The target is a bacterial type II toxin-antitoxin system RelE/ParE family toxin.

Target sequence: MQPPVKVLQARFYVSKSGRQPVREWLLEMTREDRQTIGEDIKTLEYCWPVGMPRCRVIKGVRHMYEVRSNISDGRTARVLFLLNGGQMVLLHGFLKKSQALPQHELEVAVGRMKEVLSHVLH

Starting minibinder: ELKLRKEGEPLDIFAFFQTIKKNGLDLTVEEFVYYYHAFKEEYPKEVNELVIEDLFKIFKKFVKEQ

Structure prediction before any mutation:
């Protein structure tokens, strides 16, 4: 039996100060919800590409995507990530009750994406 | 009676995995991916067309026979 091969590898964004905001956000969740989100991300690592309704490209932001996880109490966890050379860099996680991507959440993720890309492009 | 998804509706693989776990087939993501790819090769029409509930019944039998 051959083990499956990942097509992407997930990584947490790490700030200049060494913080990992998505990791910290996940640790604030219940164990059940953290596990659901983690399993969805791992499924993407093996099964990419995955499209709507669970995963979509962010319009107007090249290489940024969103995955949606159905967690407890009817809530949806949304994780914004950058695809860069087979790496799935987890930029920002938040909970939402509306369809729209709030501008603040997008701005956070874009700032982190630019930081990541500046280190690669040096 | 087997029920079909709406035409062109892709399988929500995340929901399928959660259905499998909820119904007692305790697979890791890695085990699920392994069996799912083999299952899809053998039952491509069913994967493309069946609602998750009916697909799970066939998948469960497939896994047991491996």
């Amino acid at each position: 039996m051959q083990p499956p091969v990942k097509v992407l590898q997930a990584r947490f964004y790490v700030s200049k100060s060494g913080r990992q905001p998505v990791r910290e956000w996940l640790l604030e969740m219940t164990r059940e919800d953290r596990q659901t989100i983690g399993e969805d991300i791992k499924t993407l690592e093996y099964c990419w590409p995955v499209g709507m309704p669970r995963c979509r490209v962010i319009k107007g932001v090249r290489h940024m995507y969103e995955v949606r996880s159905n967690i407890s109490d009817g809530r949806t966890a949304r994780v914004l990530f950058l695809l860069n050379g087979g790496q799935m860099v987890l930029l920002h996680g938040f909970l939402k009750k509306s369809q729209a991507l709030p501008q603040h959440e997008l701005e956070v993720a874009v700032g982190r994406m630019k930081e990541v890309l500046s280190h690669v492009l040096h | 009676e087997l029920k079909l998804r709406k035409e062109g509706e892709p399988l929500d693989i995340f929901a399928f995995f959660q259905t499998i776990k909820k119904n007692g087939l305790d697979l890791t993501v890695e085990e699920f991916v392994y069996y799912y790819h083999a299952f899809k090769e053998e039952y491509p029409k069913e994967v493309n067309e069946l609602v998750i509930e009916d697909l799970f019944k066939i998948f469960k039998k497939f896994v047991k026979e491996q």

None of these binders has been made or tested, so every structure and outcome is a computed prediction.

The first candidate makes the substitutions I13F, F14Y and V29N in the starting binder, our initial reference. In the prediction, they appear to compromise binding severely. In the reference, F14 on helix 1 lies against target D40, T43, L44, V50 and R54, while I13 grazes target T43 and C47. V29 on helix 2 rests on target E39, K42 and Y46. The candidate cannot be placed reliably. Added polarity at two packed positions may be the cause.

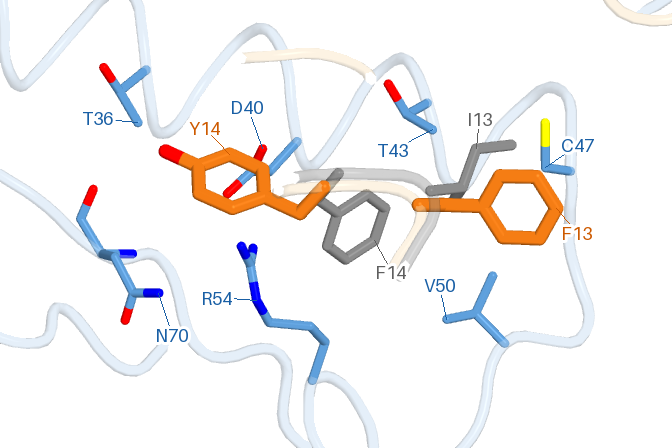
F14Y and I13F, overlaid on the reference pose near target D40, T43, C47 and R54, with old side chains gray, new ones orange and target residues blue. The close-ups each come from a single predicted structure, whose polar contacts are dashed; the text counts only contacts that most of the models share.

For the D12E, F14Y and V33I candidate, the predicted strength of binding shrinks sharply. The reference uses loop residue D12 for a salt bridge to target R54, and V33 to cover target P4 and Y46. Each substitution looks conservative, yet together they leave no dependable model of the complex. All three enlarge a contacting side chain, which a close fit may not allow.

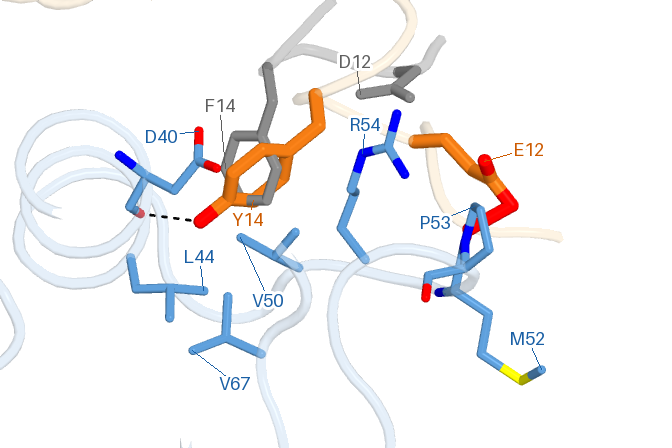
F14Y and D12E beside target D40, L44, P53 and R54.

With F14W and Q18K present, the binder's hold on the target is expected to loosen. Tryptophan puts a larger ring at position 14, and lysine replaces an amide that hydrogen-bonds to target E39. A positive charge near glutamate seems attractive, but the binding geometry is too uncertain to show whether they pair.

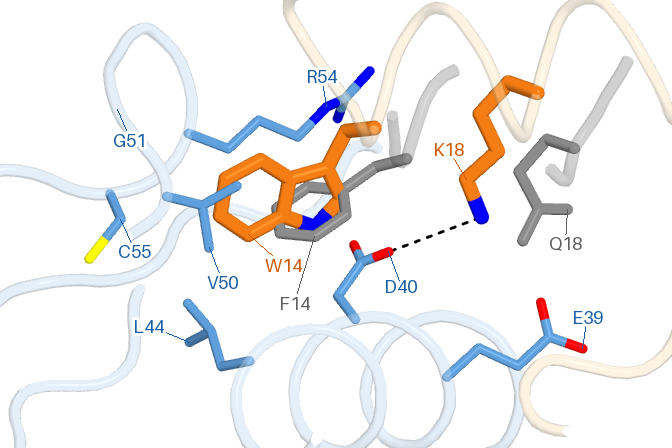
F14W and Q18K with target E39, D40, L44 and R54.

By calculation, L4K, V33I and Y34E appear to weaken binding greatly. Binder L4 has no lasting contact with the target, whereas V33 meets target P4 and Y46, and Y34 leans on target M1. No convincing pose emerges for the candidate. Trading an aromatic ring for a carboxylate plausibly costs the packing against methionine, though the other substitutions may contribute.

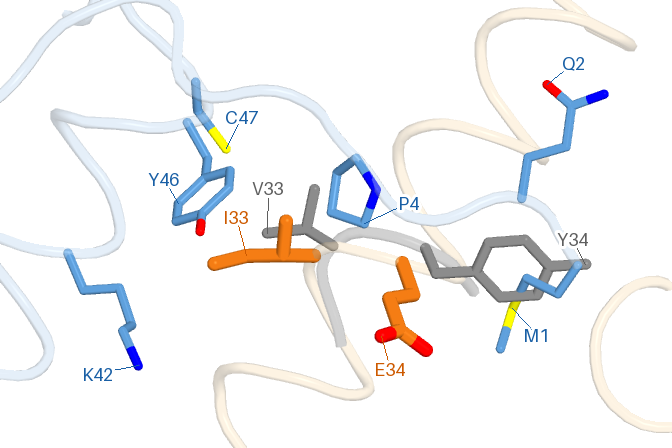
V33I and Y34E near target M1, P4 and Y46.

For the F14L and V51E candidate, the modelled strength of binding grows. Leucine keeps the contacts with target D40, T43, L44 and R54 and gives up V50. Binder Q18 gains a hydrogen bond to target D40, and binder V29 now reaches target T43. Perhaps the smaller hydrophobic side chain lets both helices settle closer. Binder position 51 has no steady partner before or after, so F14L is the likelier cause, although it is not isolated. Both substitutions enter the reference.

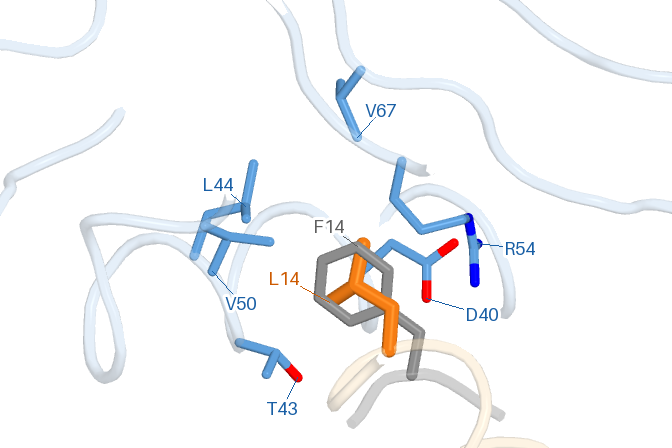
F14L among target D40, T43, L44, V50 and R54.

Once L2K and E9Q are added, the binder's hold is predicted to loosen. Neither loop position engages the target steadily in either form, so direct contacts do not explain the result. Elsewhere, the binder gains packing against target P53, V50 and M1, but its L14 leaves target L44, and its F17 and Q18 lose their contacts with target E39. The effect may be an indirect change in seating.

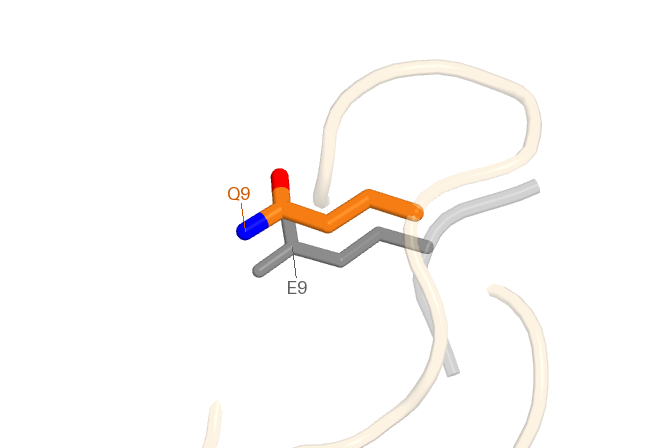
E9Q on the binder, with no target residue near enough to draw.

As modelled, D12L and L14I appear to compromise binding badly, and the binder finds no reliable placement. Leucine at 12 cannot reproduce the salt bridge to target R54. Isoleucine at 14 stays hydrophobic but branches closer to the backbone, which may fit less well against target D40, T43 and L44. Charge and shape change together here, so we cannot separate them.

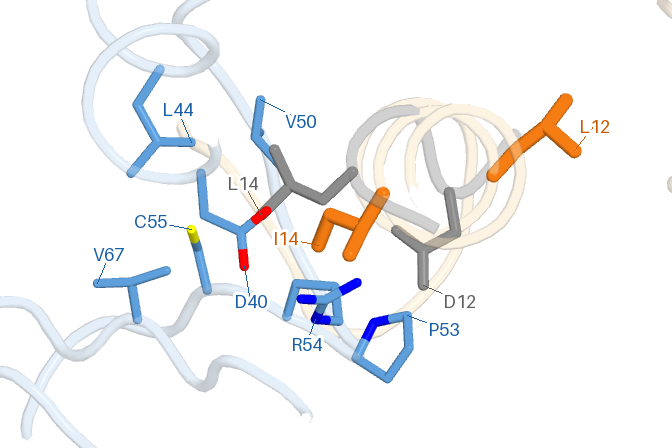
L14I and D12L, overlaid on the reference pose near target D40, L44, P53 and R54.

For the L14N, E30L and V33W candidate, computed binding strength falls steeply. In the reference, E30 forms a salt bridge with target K42 and, like V33, lies against target P4 and Y46. The candidate removes that charge, adds a bulky ring nearby and makes position 14 polar. Any of these could explain why its position on the target is unresolved.

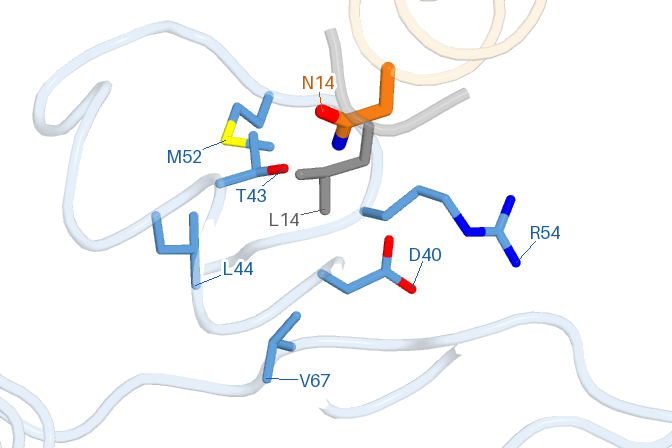
L14N with target D40, T43, L44 and R54.

When F17R and V29T are present, the hold on the target is expected to slacken. Binder F17 rests against target E39, but arginine hydrogen-bonds to target T43 instead. Threonine at 29 keeps only target K42, losing E39, T43 and Y46. The binder shifts, its loop meeting target G51 and M52, while the D12 salt bridge and Q18 hydrogen bonds disappear. Since threonine is close to valine in shape, its polarity may be part of the problem.

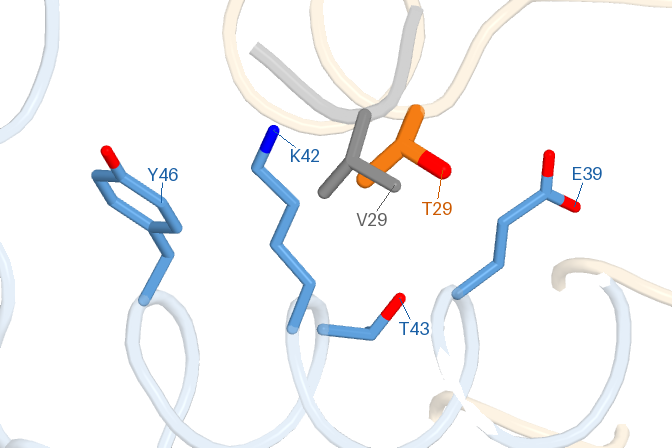
V29T facing target E39, K42, T43 and Y46.

According to the prediction, I13A and E30R appear to impair binding. Binder I13 sits against target C47, whereas alanine only brushes target C47 and V50. Arginine at 30 keeps none of the glutamate's contacts, plausibly because target K42 repels it. The binder moves again, bringing its P10 onto target P49, V50 and G51 and losing the polar links made by its D12 and Q18.

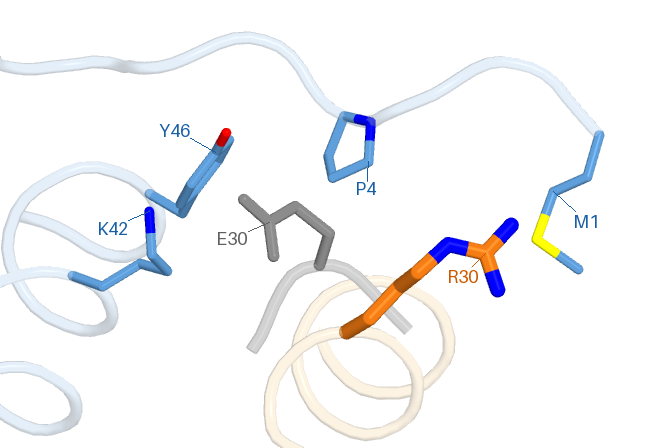
E30R near target M1, P4, K42 and Y46.

For the Q18H and H37F candidate, the predicted strength of binding grows. Histidine at 18 keeps the hydrogen bond to target D40 but not the one to E39. Position 37, previously without a steady partner, now lightly touches target Y46 and C47. Binder D12 and I13 gain packing against target P53 and V50 respectively, while binder L14 and K21 lose theirs against target L44 and E39. The added nonpolar contact may outweigh the losses. Both substitutions are carried forward.

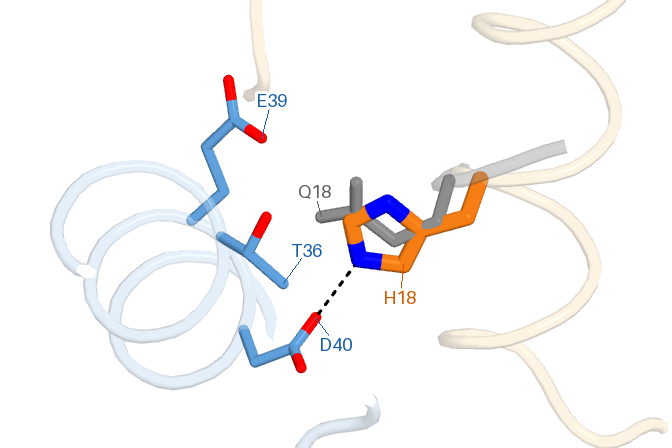
Q18H beside target T36, E39 and D40.

With D12T and A15K in place, the binder's grip is predicted to loosen markedly. Threonine removes the charge that pairs with target R54, and lysine adds a positive charge where binder A15 just reaches that arginine. Attraction may thus turn into repulsion, though there is no trustworthy pose to confirm it.

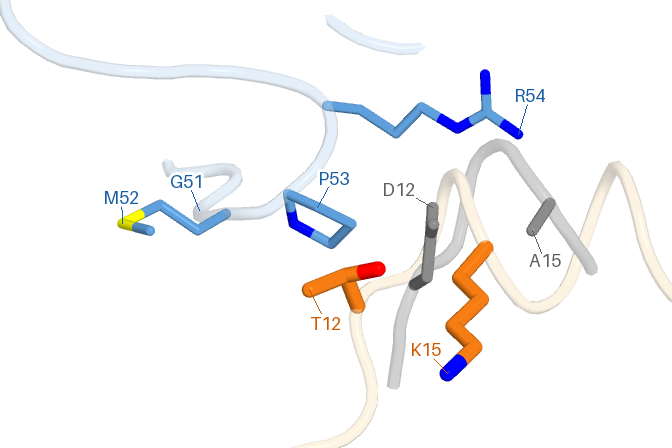
D12T and A15K alongside target G51, M52, P53 and R54.

In the computation, L14Y and H18N appear to undermine binding heavily. The reference fits L14 against target D40, T43 and R54, with H18 hydrogen-bonded to the same D40. Tyrosine is larger and more polar than leucine, and asparagine has less reach than histidine, so both could disturb this patch. The candidate's own contacts cannot be assigned with confidence.

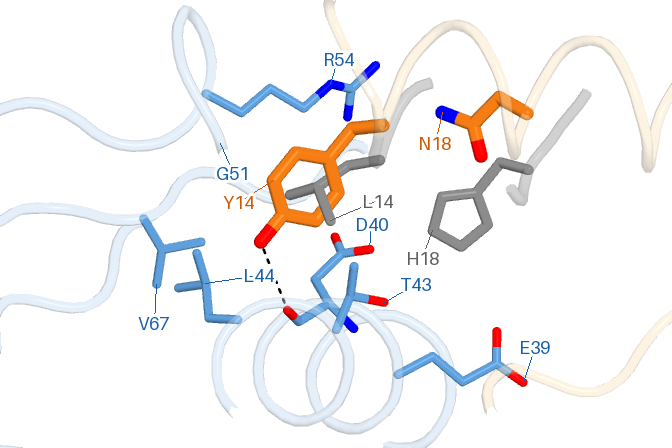
L14Y and H18N with target E39, D40, T43 and R54.

For the I20T, E41K and N48D candidate, the computed strength of binding rises. These positions lie on binder helices 1, 2 and 3 respectively, and none touches the target consistently before or after. The contacts therefore offer no explanation, and an effect on the binder's fold or charge distribution is only a guess. All three join the reference.

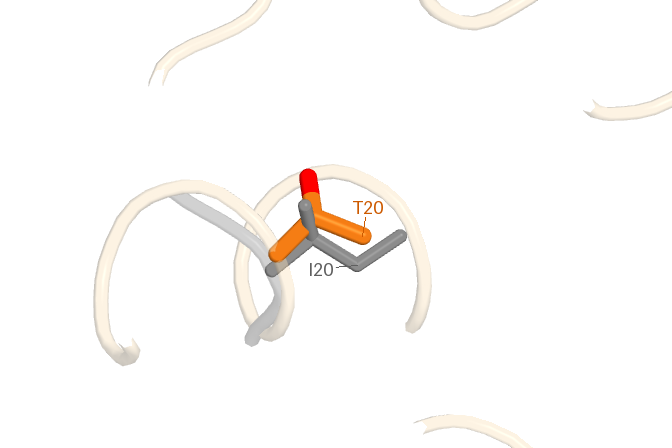
I20T on the binder, with no target residue within drawing range.

Given L14Y and H18Q, the hold on the target is expected to loosen considerably. Tyrosine meets the same target residues as leucine: D40, T43 and R54. Glutamine, however, only skims target E39 and lacks the bond to D40, and binder V29 loses target T43. Glutamine does bond to D40 in an earlier reference containing L14, which suggests that tyrosine disturbs the seating of its neighbours even while keeping its own partners.

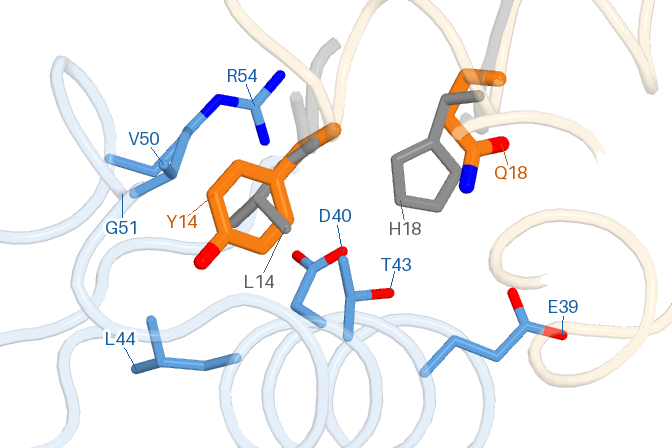
L14Y and H18Q among target E39, D40, T43 and R54.

As predicted here, D12Y and E30Y appear to compromise binding drastically. The two binder carboxylates pair with target R54 and K42 respectively, and neutral tyrosine can replace neither salt bridge. No well-defined complex results, consistent with these charge pairs helping to orient the binder.

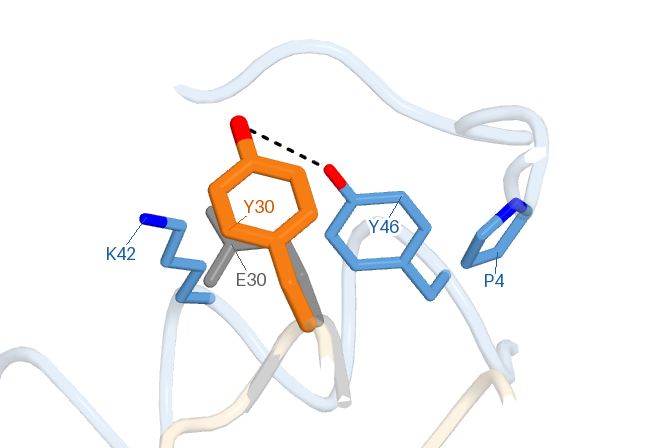
E30Y next to target P4, K42 and Y46.

For the L14G and A15S candidate, modelled binding strength shrinks. Glycine abandons target D40 and T43 and scarcely reaches R54, and binder V29 also loses target T43. Serine turns alanine's light touch on target R54 into a hydrogen bond, which apparently does not repay the lost packing. Glycine may also make helix 1 less stable.

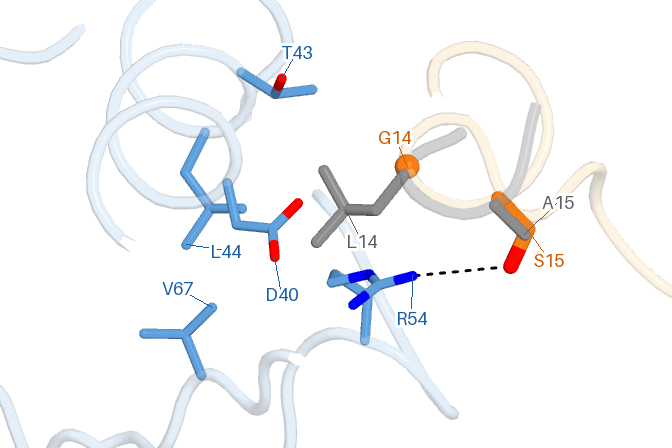
L14G and A15S near target D40, T43 and R54.

With L14R, F17R and Y34M present, the binder's hold is predicted to loosen greatly. Arginines replace the hydrophobic side chains lying against target D40 and E39, and methionine replaces the ring on target M1. The candidate has no credible docked arrangement. Nearby acids need not call for a positive partner: the binder may depend on nonpolar packing here, and position 14 also adjoins the positive target R54.

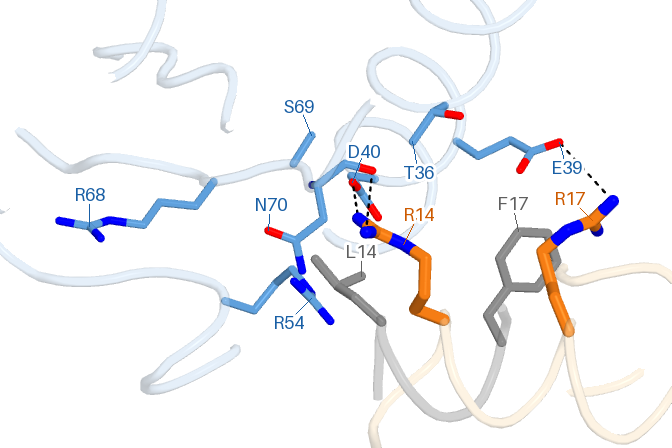
L14R and F17R with target T36, E39, D40 and R54.

The best design overall is the reference established by I20T, E41K and N48D, which also carries F14L, V51E, Q18H and H37F. It is predicted to bind far better than the starting binder, and its interface is modelled with confidence.

Final sequence: ELKLRKEGEPLDILAFFHTTKKNGLDLTVEEFVYYYFAFKKEYPKEVDELEIEDLFKIFKKFVKEQ

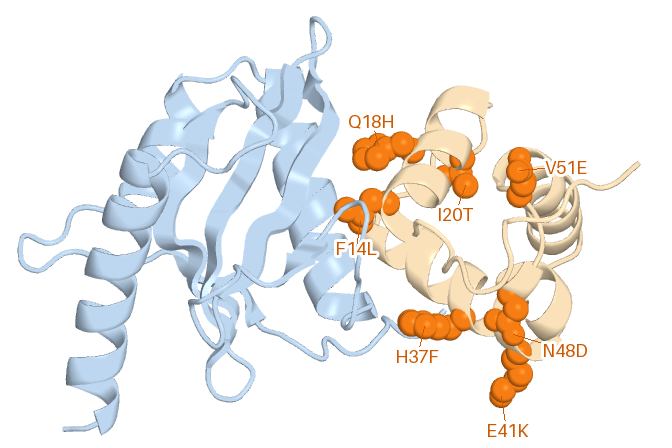
The whole final complex, with the target pale blue, the binder pale orange and side chains that differ from the start as orange spheres.

The predictions favor a binder with compact hydrophobic packing flanked by matched charges. At binder position 14, leucine against target D40, T43 and R54 fares best. Candidates with aromatic, beta-branched, polar, charged or absent side chains there do less well, although each also differs elsewhere. On helix 2, the favored design has valines at 29 and 33 around target Y46, with Y34 on target M1 and F37 on target C47. On helix 1, it sets I13 against target V50 and F17 against target E39.

The favored polar contacts are binder D12 with target R54, binder E30 with target K42, binder K21 with target E39, and a hydrogen bond from binder H18 to target D40. The predictions argue against losing either acid, placing positive charge near target R54 or K42, making binder position 29 polar, or enlarging position 33. Because substitutions always come in groups, these preferences are inferences from combinations, and even positions away from the interface can move the predicted outcome.